Designing a minibinder against a VapC toxin

The target is a bacterial VapC family toxin from a type II toxin-antitoxin system: MGRVYQVTAYLADTHVLIWALDGSDELSEQHTAILNSDALIFVSIASLWEIAIKTALGKLEAPPRLNEKIESAGFSILPIELAHIEALKDLPQHHRDPFDRLLIAQAKTVGLTILTADRQLKRYTVDIA

The starting design is a 70-residue helical minibinder: MDERFRRLVSTLANYVWDLLSGEDQEVIRRLRRVEIKTPADYREAQRLAAKLVALMKEQKRRRRQRLPAQ

Structure prediction before any mutation:
Amino acid sequence: MGRVYQVTAYLADTHVLIWALDGSDELSEQHTAILNSDALIFVSIASLWEIAIKTALGKLEAPPRLNEKIESAGFSILPIELAHIEALKDLPQHHRDPFDRLLIAQAKTVGLTILTADRQLKRYTVDIA
Amino acid sequence: MDERFRRLVSTLANYVWDLLSGEDQEVIRRLRRVEIKTPADYREAQRLAAKLVALMKEQKRRRRQRLPAQ
């Protein structure tokens, strides 16, 4: 086999996304290193939706111009596709949070590694970092 | 072909679709229809995956650096 081109692609969960865009000390050294690398980093529309809902409820303070910051950071926005929704039906009932469940379904469907501080995601058949 | 690899390549292609040749686009269409069966088909898909990743990393670098104007 010739050269091996490994695709290293990540899906940031909602908290990691916010921490990355705010430069928060809450990012682990591992997450900081990945986010500063040339790896492909995806952000789900589900996270943008979660942020919008929680901001409207006063439960979250999102950075202004969030979409512009995502783009200039070089992150790619991952849309929600029907196949991602179909995968939800087969997902074990470990989490109640619909945003987390959709992120897990998307990561499994697309083949992404989730950047998360949430230990509960280890209960799924999904790669986490 | 690993199903994770197939799905990832299919997804990446969406981000750079307009940069791909018609031949490359047809490889992606075959991949999406699960028509990749021979070792030669897999090698072609791997070469295309490398191209997709390179294109996306270049877009990422341009966005992050906001190349200074001269």

The site includes a hydrophobic patch at target Leu40 and Phe42, bordered by loops carrying Ser37 to Ala39 and Gly74, and extends to target Tyr5, Val7 and Val110. The binder covers it with helix 1 and helix 3. All structures and binding outcomes here are computed, and none has been checked by experiment. Each trial mutates the running best, which is initially the starting design and changes only when a variant outranks it.

1. Would M56W make a stronger or a weaker candidate for binding? Far weaker, the prediction says. Binder Met56, in helix 3, rests against target Leu40 and Phe42, whereas the tryptophan variant cannot be placed reliably on the target. A flexible methionine probably fits a space that a broad, rigid ring cannot.

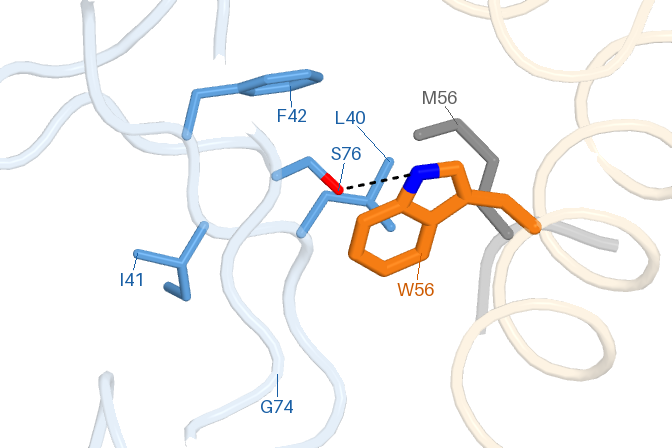
M56W is shown with the old side chain in gray, the new one in orange and target residues, including Leu40 and Phe42, in blue. Dashes in these pictures mark polar contacts in a single prediction; only those that persist from model to model count as bonds in the text.

2. What is the predicted binding outcome of K60H? A large reduction. Binder Lys60, in helix 3, hydrogen-bonds to the backbone of target Ser37 and Ala39. Histidine keeps a contact with target Gly74 but bonds to Ser76 instead, and the salt bridge between binder Lys57 and target Asp38 disappears. Lysine's reach and charged tip seem better suited to the loop's backbone oxygens.

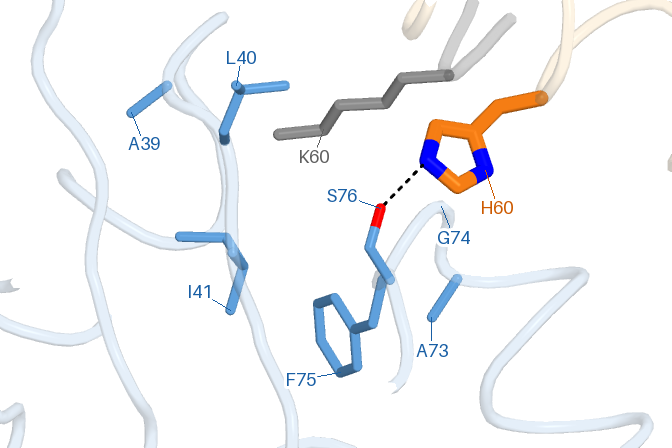
K60H is shown beside target Ala39, Gly74 and Ser76.

3. Where does R7M/K60Y/R63N stand relative to the running best? Far behind in predicted binding. Binder Arg7 normally meets target Thr109 and Val110, while binder Lys60 and Arg63 touch target Gly74. With these positive side chains replaced, no dependable bound arrangement emerges. Trial 2 makes the loss of Lys60 a suspect, but the mutations cannot be judged separately.

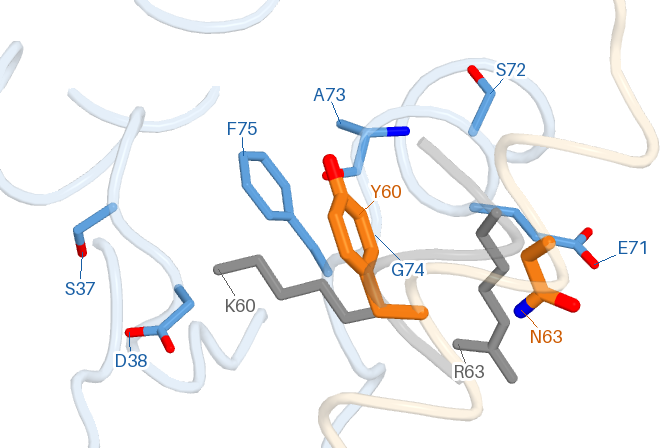
K60Y and R63N are laid onto the earlier design's pose, near target Ser37, Glu71 and Gly74.

4. How would you describe the impact of L52I on binding? Positive, by prediction, so this variant becomes the running best. Neither leucine nor isoleucine at this helix 3 position keeps contact with the target. Nearby, however, binder Gln46 and Ala49 now meet target Tyr5, and Gln46 bonds to the backbone of target Arg3. Isoleucine may act indirectly by adjusting how the helix sits.

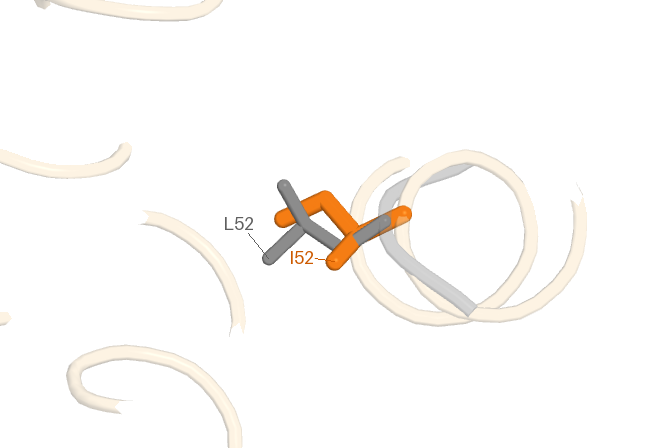
L52I is shown with no target residue close enough to draw.

5. Would R4Q hurt the binder's grip? No, binding is expected to hold steady, and the running best stays. In helix 1, glutamine lies against target Gly111 as arginine does and adds a hydrogen bond to the backbone of target Lys108. Binder Gln46 meanwhile loses its bond to target Arg3, so gain and loss may cancel.

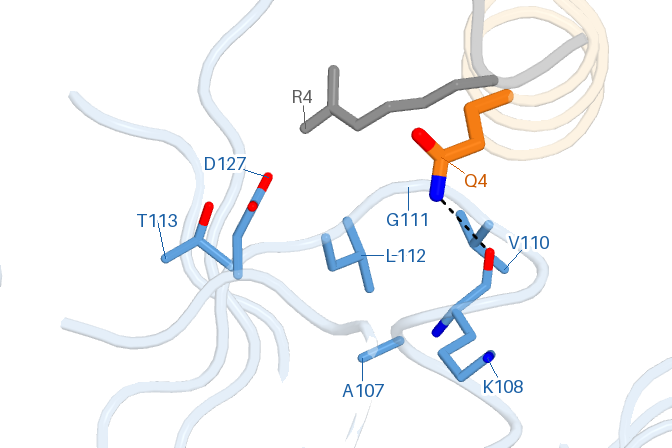
R4Q is shown near target Lys108, Gly111 and Asp127.

6. Is Y15M/Q46Y/K57N a stronger binder? No, it is predicted to be much weaker. Before mutation, binder Tyr15 lies against target Phe42, Ser76 and Ile77 and bonds to the Ile77 backbone. Binder Gln46 meets target Arg3 to Tyr5, and binder Lys57 pairs with target Asp38. The variant finds no convincing placement, plausibly for want of the ring at position 15 or the salt bridge, though neither is tested alone.

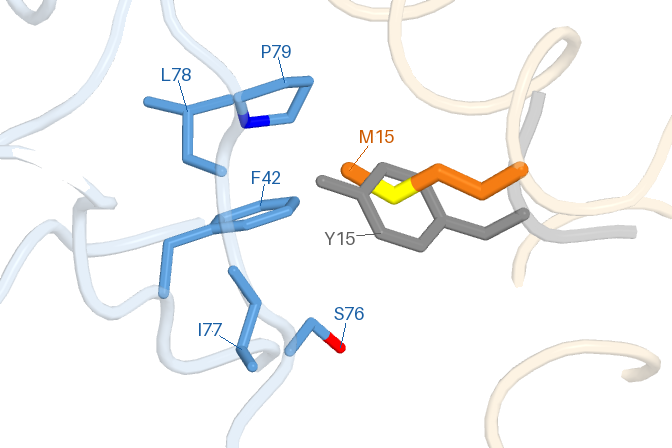
Y15M is shown beside target Phe42, Ser76 and Ile77.

7. Would M56R make a stronger or a weaker candidate? Far weaker, as modelled. Methionine's contact with target Leu40 and Phe42 gives way to a complex too uncertain to interpret. Arginine is flexible too, but it is longer, and burying its charge against hydrophobic residues is probably costly.

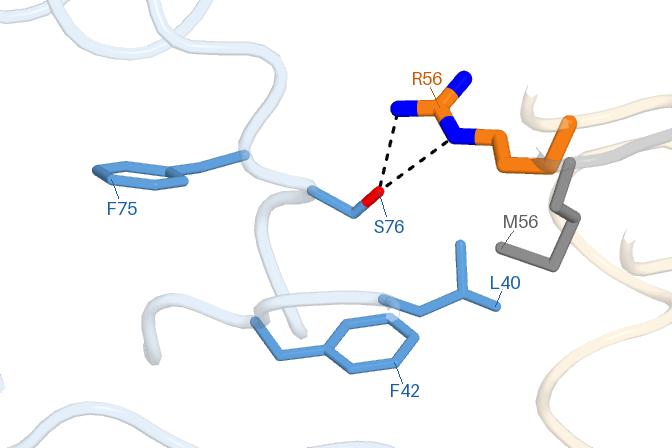
M56R is shown beside target Leu40 and Phe42.

8. What is the binding outcome of Y15W/A49F/K60Q? A large predicted reduction. Binder Trp15 still touches target Phe42 but meets Leu78 and Pro79 and lacks tyrosine's bond to Ile77. Binder position 49 trades target Tyr5 for Val7 and Thr8, and binder Gln60 bonds to target Gly74 and Ser76 instead of Ser37 and Ala39. The whole binder shifts, and the new contacts apparently fail to make up for the old.

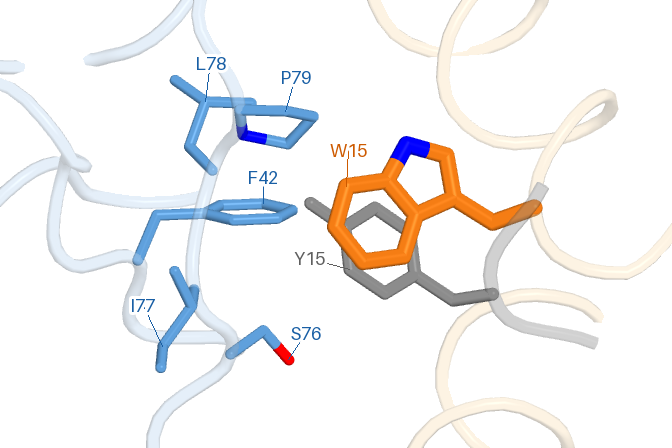
Y15W is shown near target Phe42, Leu78 and Pro79.

9. Where does F5L/Q46G/V53L stand against the running best? Far behind, as computed. Binder Leu53 keeps valine's contact with target Val7, but binder Leu5 loses a glancing touch on target Tyr5, and binder Gly46 gives up target Arg3 to Tyr5. Binder Ala49 and Ala50 also leave Tyr5. Uncovering that ring may explain the drop, and glycine may loosen helix 3, but no mutation is isolated.

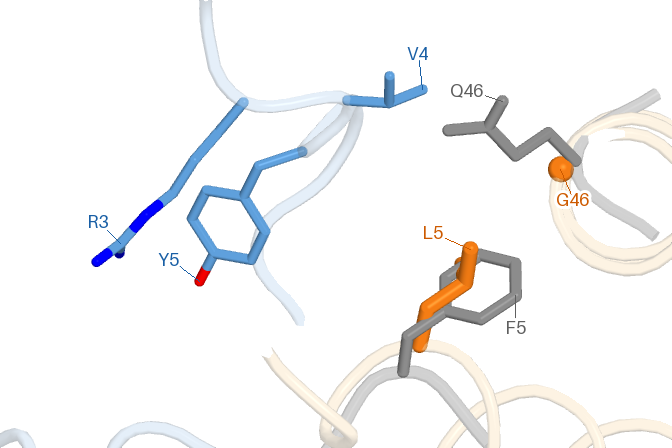
Q46G and F5L are shown with target Arg3, Val4 and Tyr5.

10. What impact does Y42E have on binding? A positive one is predicted, and the mutation joins L52I in the running best. Binder Tyr42, in helix 3, only grazes target Val4, and glutamate has no lasting target contact. Some contacts elsewhere disappear, including that of binder Ala49 with target Tyr5, so the contacts do not explain the gain.

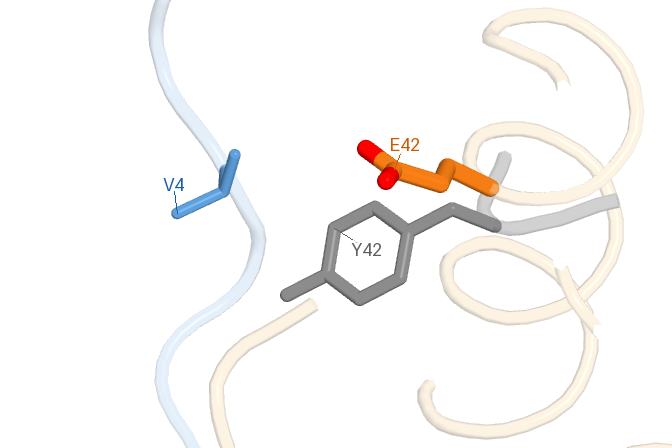
Y42E is shown near target Val4.

11. Would V34G/Q46E/L48V loosen the binder's grip? No, predicted binding stays about level, and the mutations are not kept. Binder positions 34 and 48 have no steady hold on the target before or after. Binder Glu46 merely brushes target Val4, giving up glutamine's packing and backbone bond at target Tyr5. In possible compensation, binder Phe5 meets Tyr5 and binder Arg63 bonds to the backbone of target Gly74.

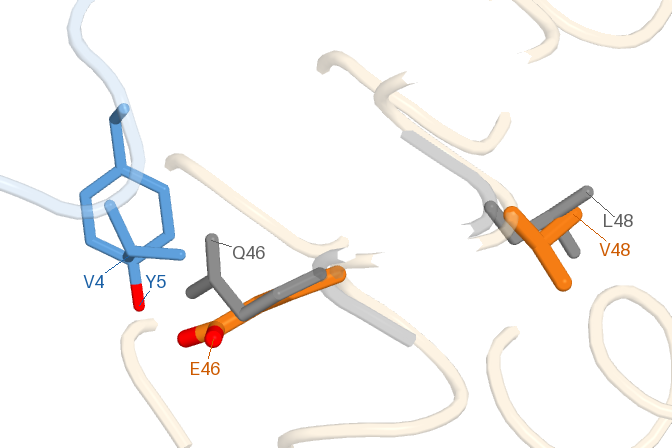
Q46E and L48V are shown with target Val4 and Tyr5.

12. Is M56I a stronger binder? No, it is modelled as far weaker. Isoleucine keeps methionine's contact with target Leu40 but loses Phe42, while binder Val53 and Lys57 also settle against Leu40. Hydrophobicity alone seems insufficient. Together with tryptophan and arginine, this result suggests that position 56 needs a slender, uncharged chain long enough to span the patch.

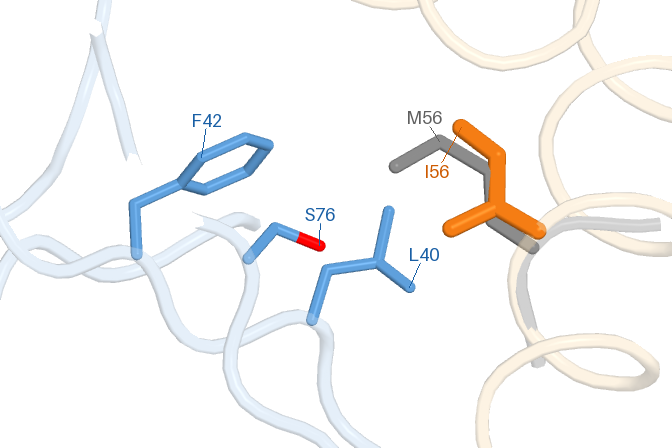
M56I is shown beside target Leu40, Phe42 and Ser76.

13. Would K60L make a stronger or a weaker candidate? Much weaker, by prediction. Leucine still touches target Gly74, but its side chain cannot make lysine's hydrogen bonds to target Ser37 and Ala39. Binder Arg63 also lets go of target Glu71 and Gly74. As with histidine, touching Gly74 appears to be no substitute for bonding to the loop.

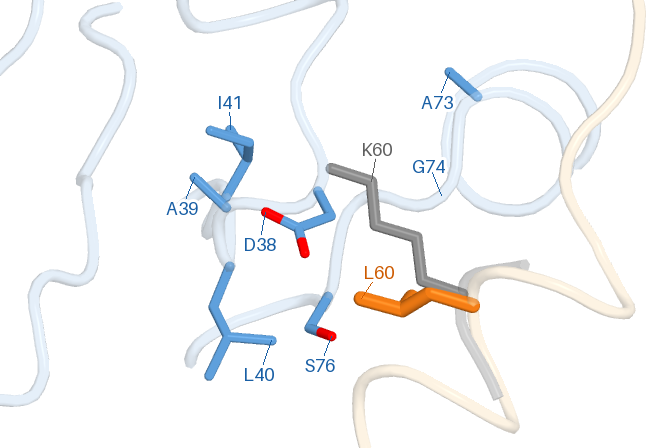
K60L is shown near target Asp38, Ala39 and Gly74.

14. What is the computed binding outcome of V53Y? A reduction. In helix 3, tyrosine keeps valine's contact with target Val7 and adds Leu40, but binder Ala50 parts from target Tyr5. The larger ring may prop this stretch of helix away from the target.

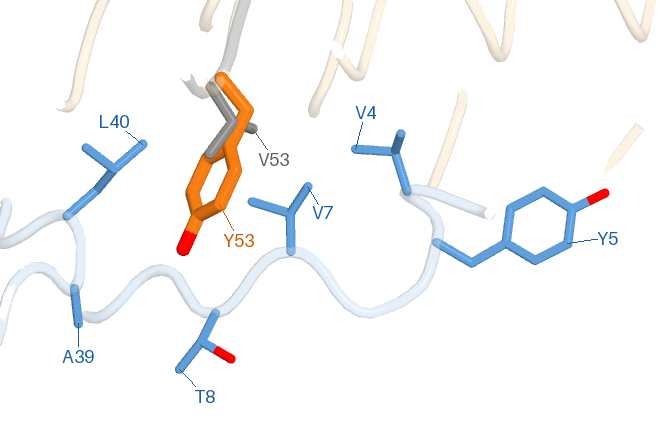
V53Y is shown among target Tyr5, Val7 and Leu40.

15. Where does R47A/L48V/R66G stand relative to the running best? Ahead in predicted binding, so all three mutations carry forward. Binder positions 47 and 48, in helix 3, make no lasting target contact in either form, and the loop mutation R66G removes a salt bridge to target Glu71. Binder Leu8 gains target Ala9, and binder Ala49 regains target Tyr5. Better seating may outweigh the lost charge pair, but no single mutation can be credited.

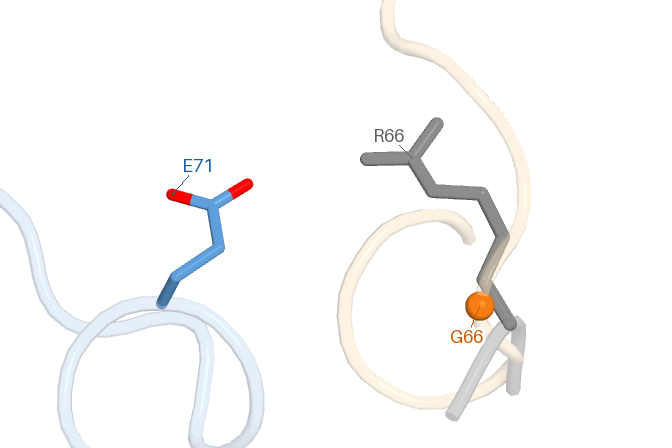
R66G is shown near target Glu71.

16. How would you describe the impact of A50P on binding? Negligible, as predicted, so alanine stays. Proline touches target Tyr5 just as alanine does. Binder Gln46 exchanges packing on Tyr5 for a bond to its backbone, while binder Leu8 and Val53 lose target Ala9 and Val7, respectively. Proline often disrupts helices, and the contacts do not show why it is tolerated here.

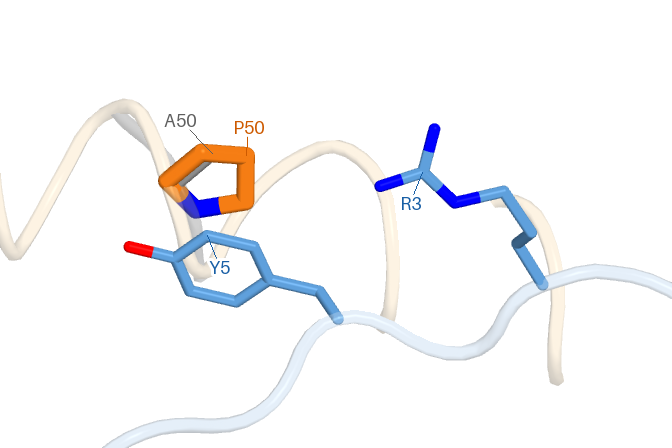
A50P is shown beside target Arg3 and Tyr5.

The overall best design comes from trial 15, carries Y42E/R47A/L48V/L52I/R66G and ranks far above the start in predicted binding: MDERFRRLVSTLANYVWDLLSGEDQEVIRRLRRVEIKTPADEREAQAVAAKIVALMKEQKRRRRQGLPAQ

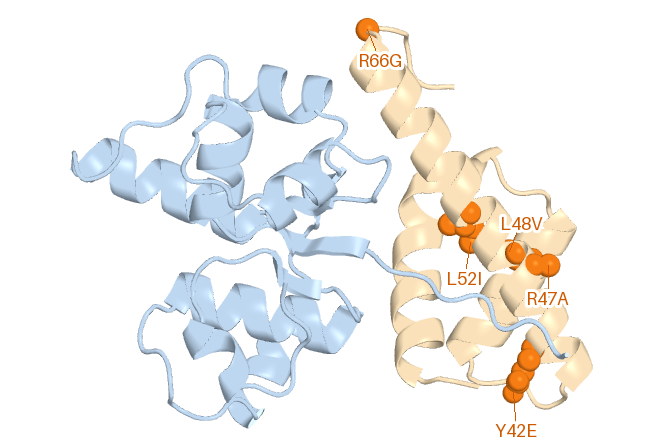
The final complex shows the target in pale blue, the binder in pale orange and the side chains that differ from the start as orange spheres.

What does this target want from a binder? The predictions most clearly favor methionine at binder position 56, spanning target Leu40 and Phe42, and lysine at 60, reaching the backbone of target Ser37 and Ala39. They also prefer compact valine to tyrosine at binder position 53, beside target Val7. Binder Tyr15 against target Phe42 and Ile77, and binder Lys57 against target Asp38, look worth keeping, although that evidence comes from combined mutations. Binder Leu8, Thr11 and Leu12 supply further packing but are untested.

The predictions tolerate some variation at binder positions 4, 46 and 50, in variants that keep target Tyr5 covered. They disfavor bulky, charged or branched replacements at 56, and side chains at 60 that give up lysine's bonds to the loop. Overall, they favor preserving the central contacts and refining positions that touch the target only at its margins or not at all.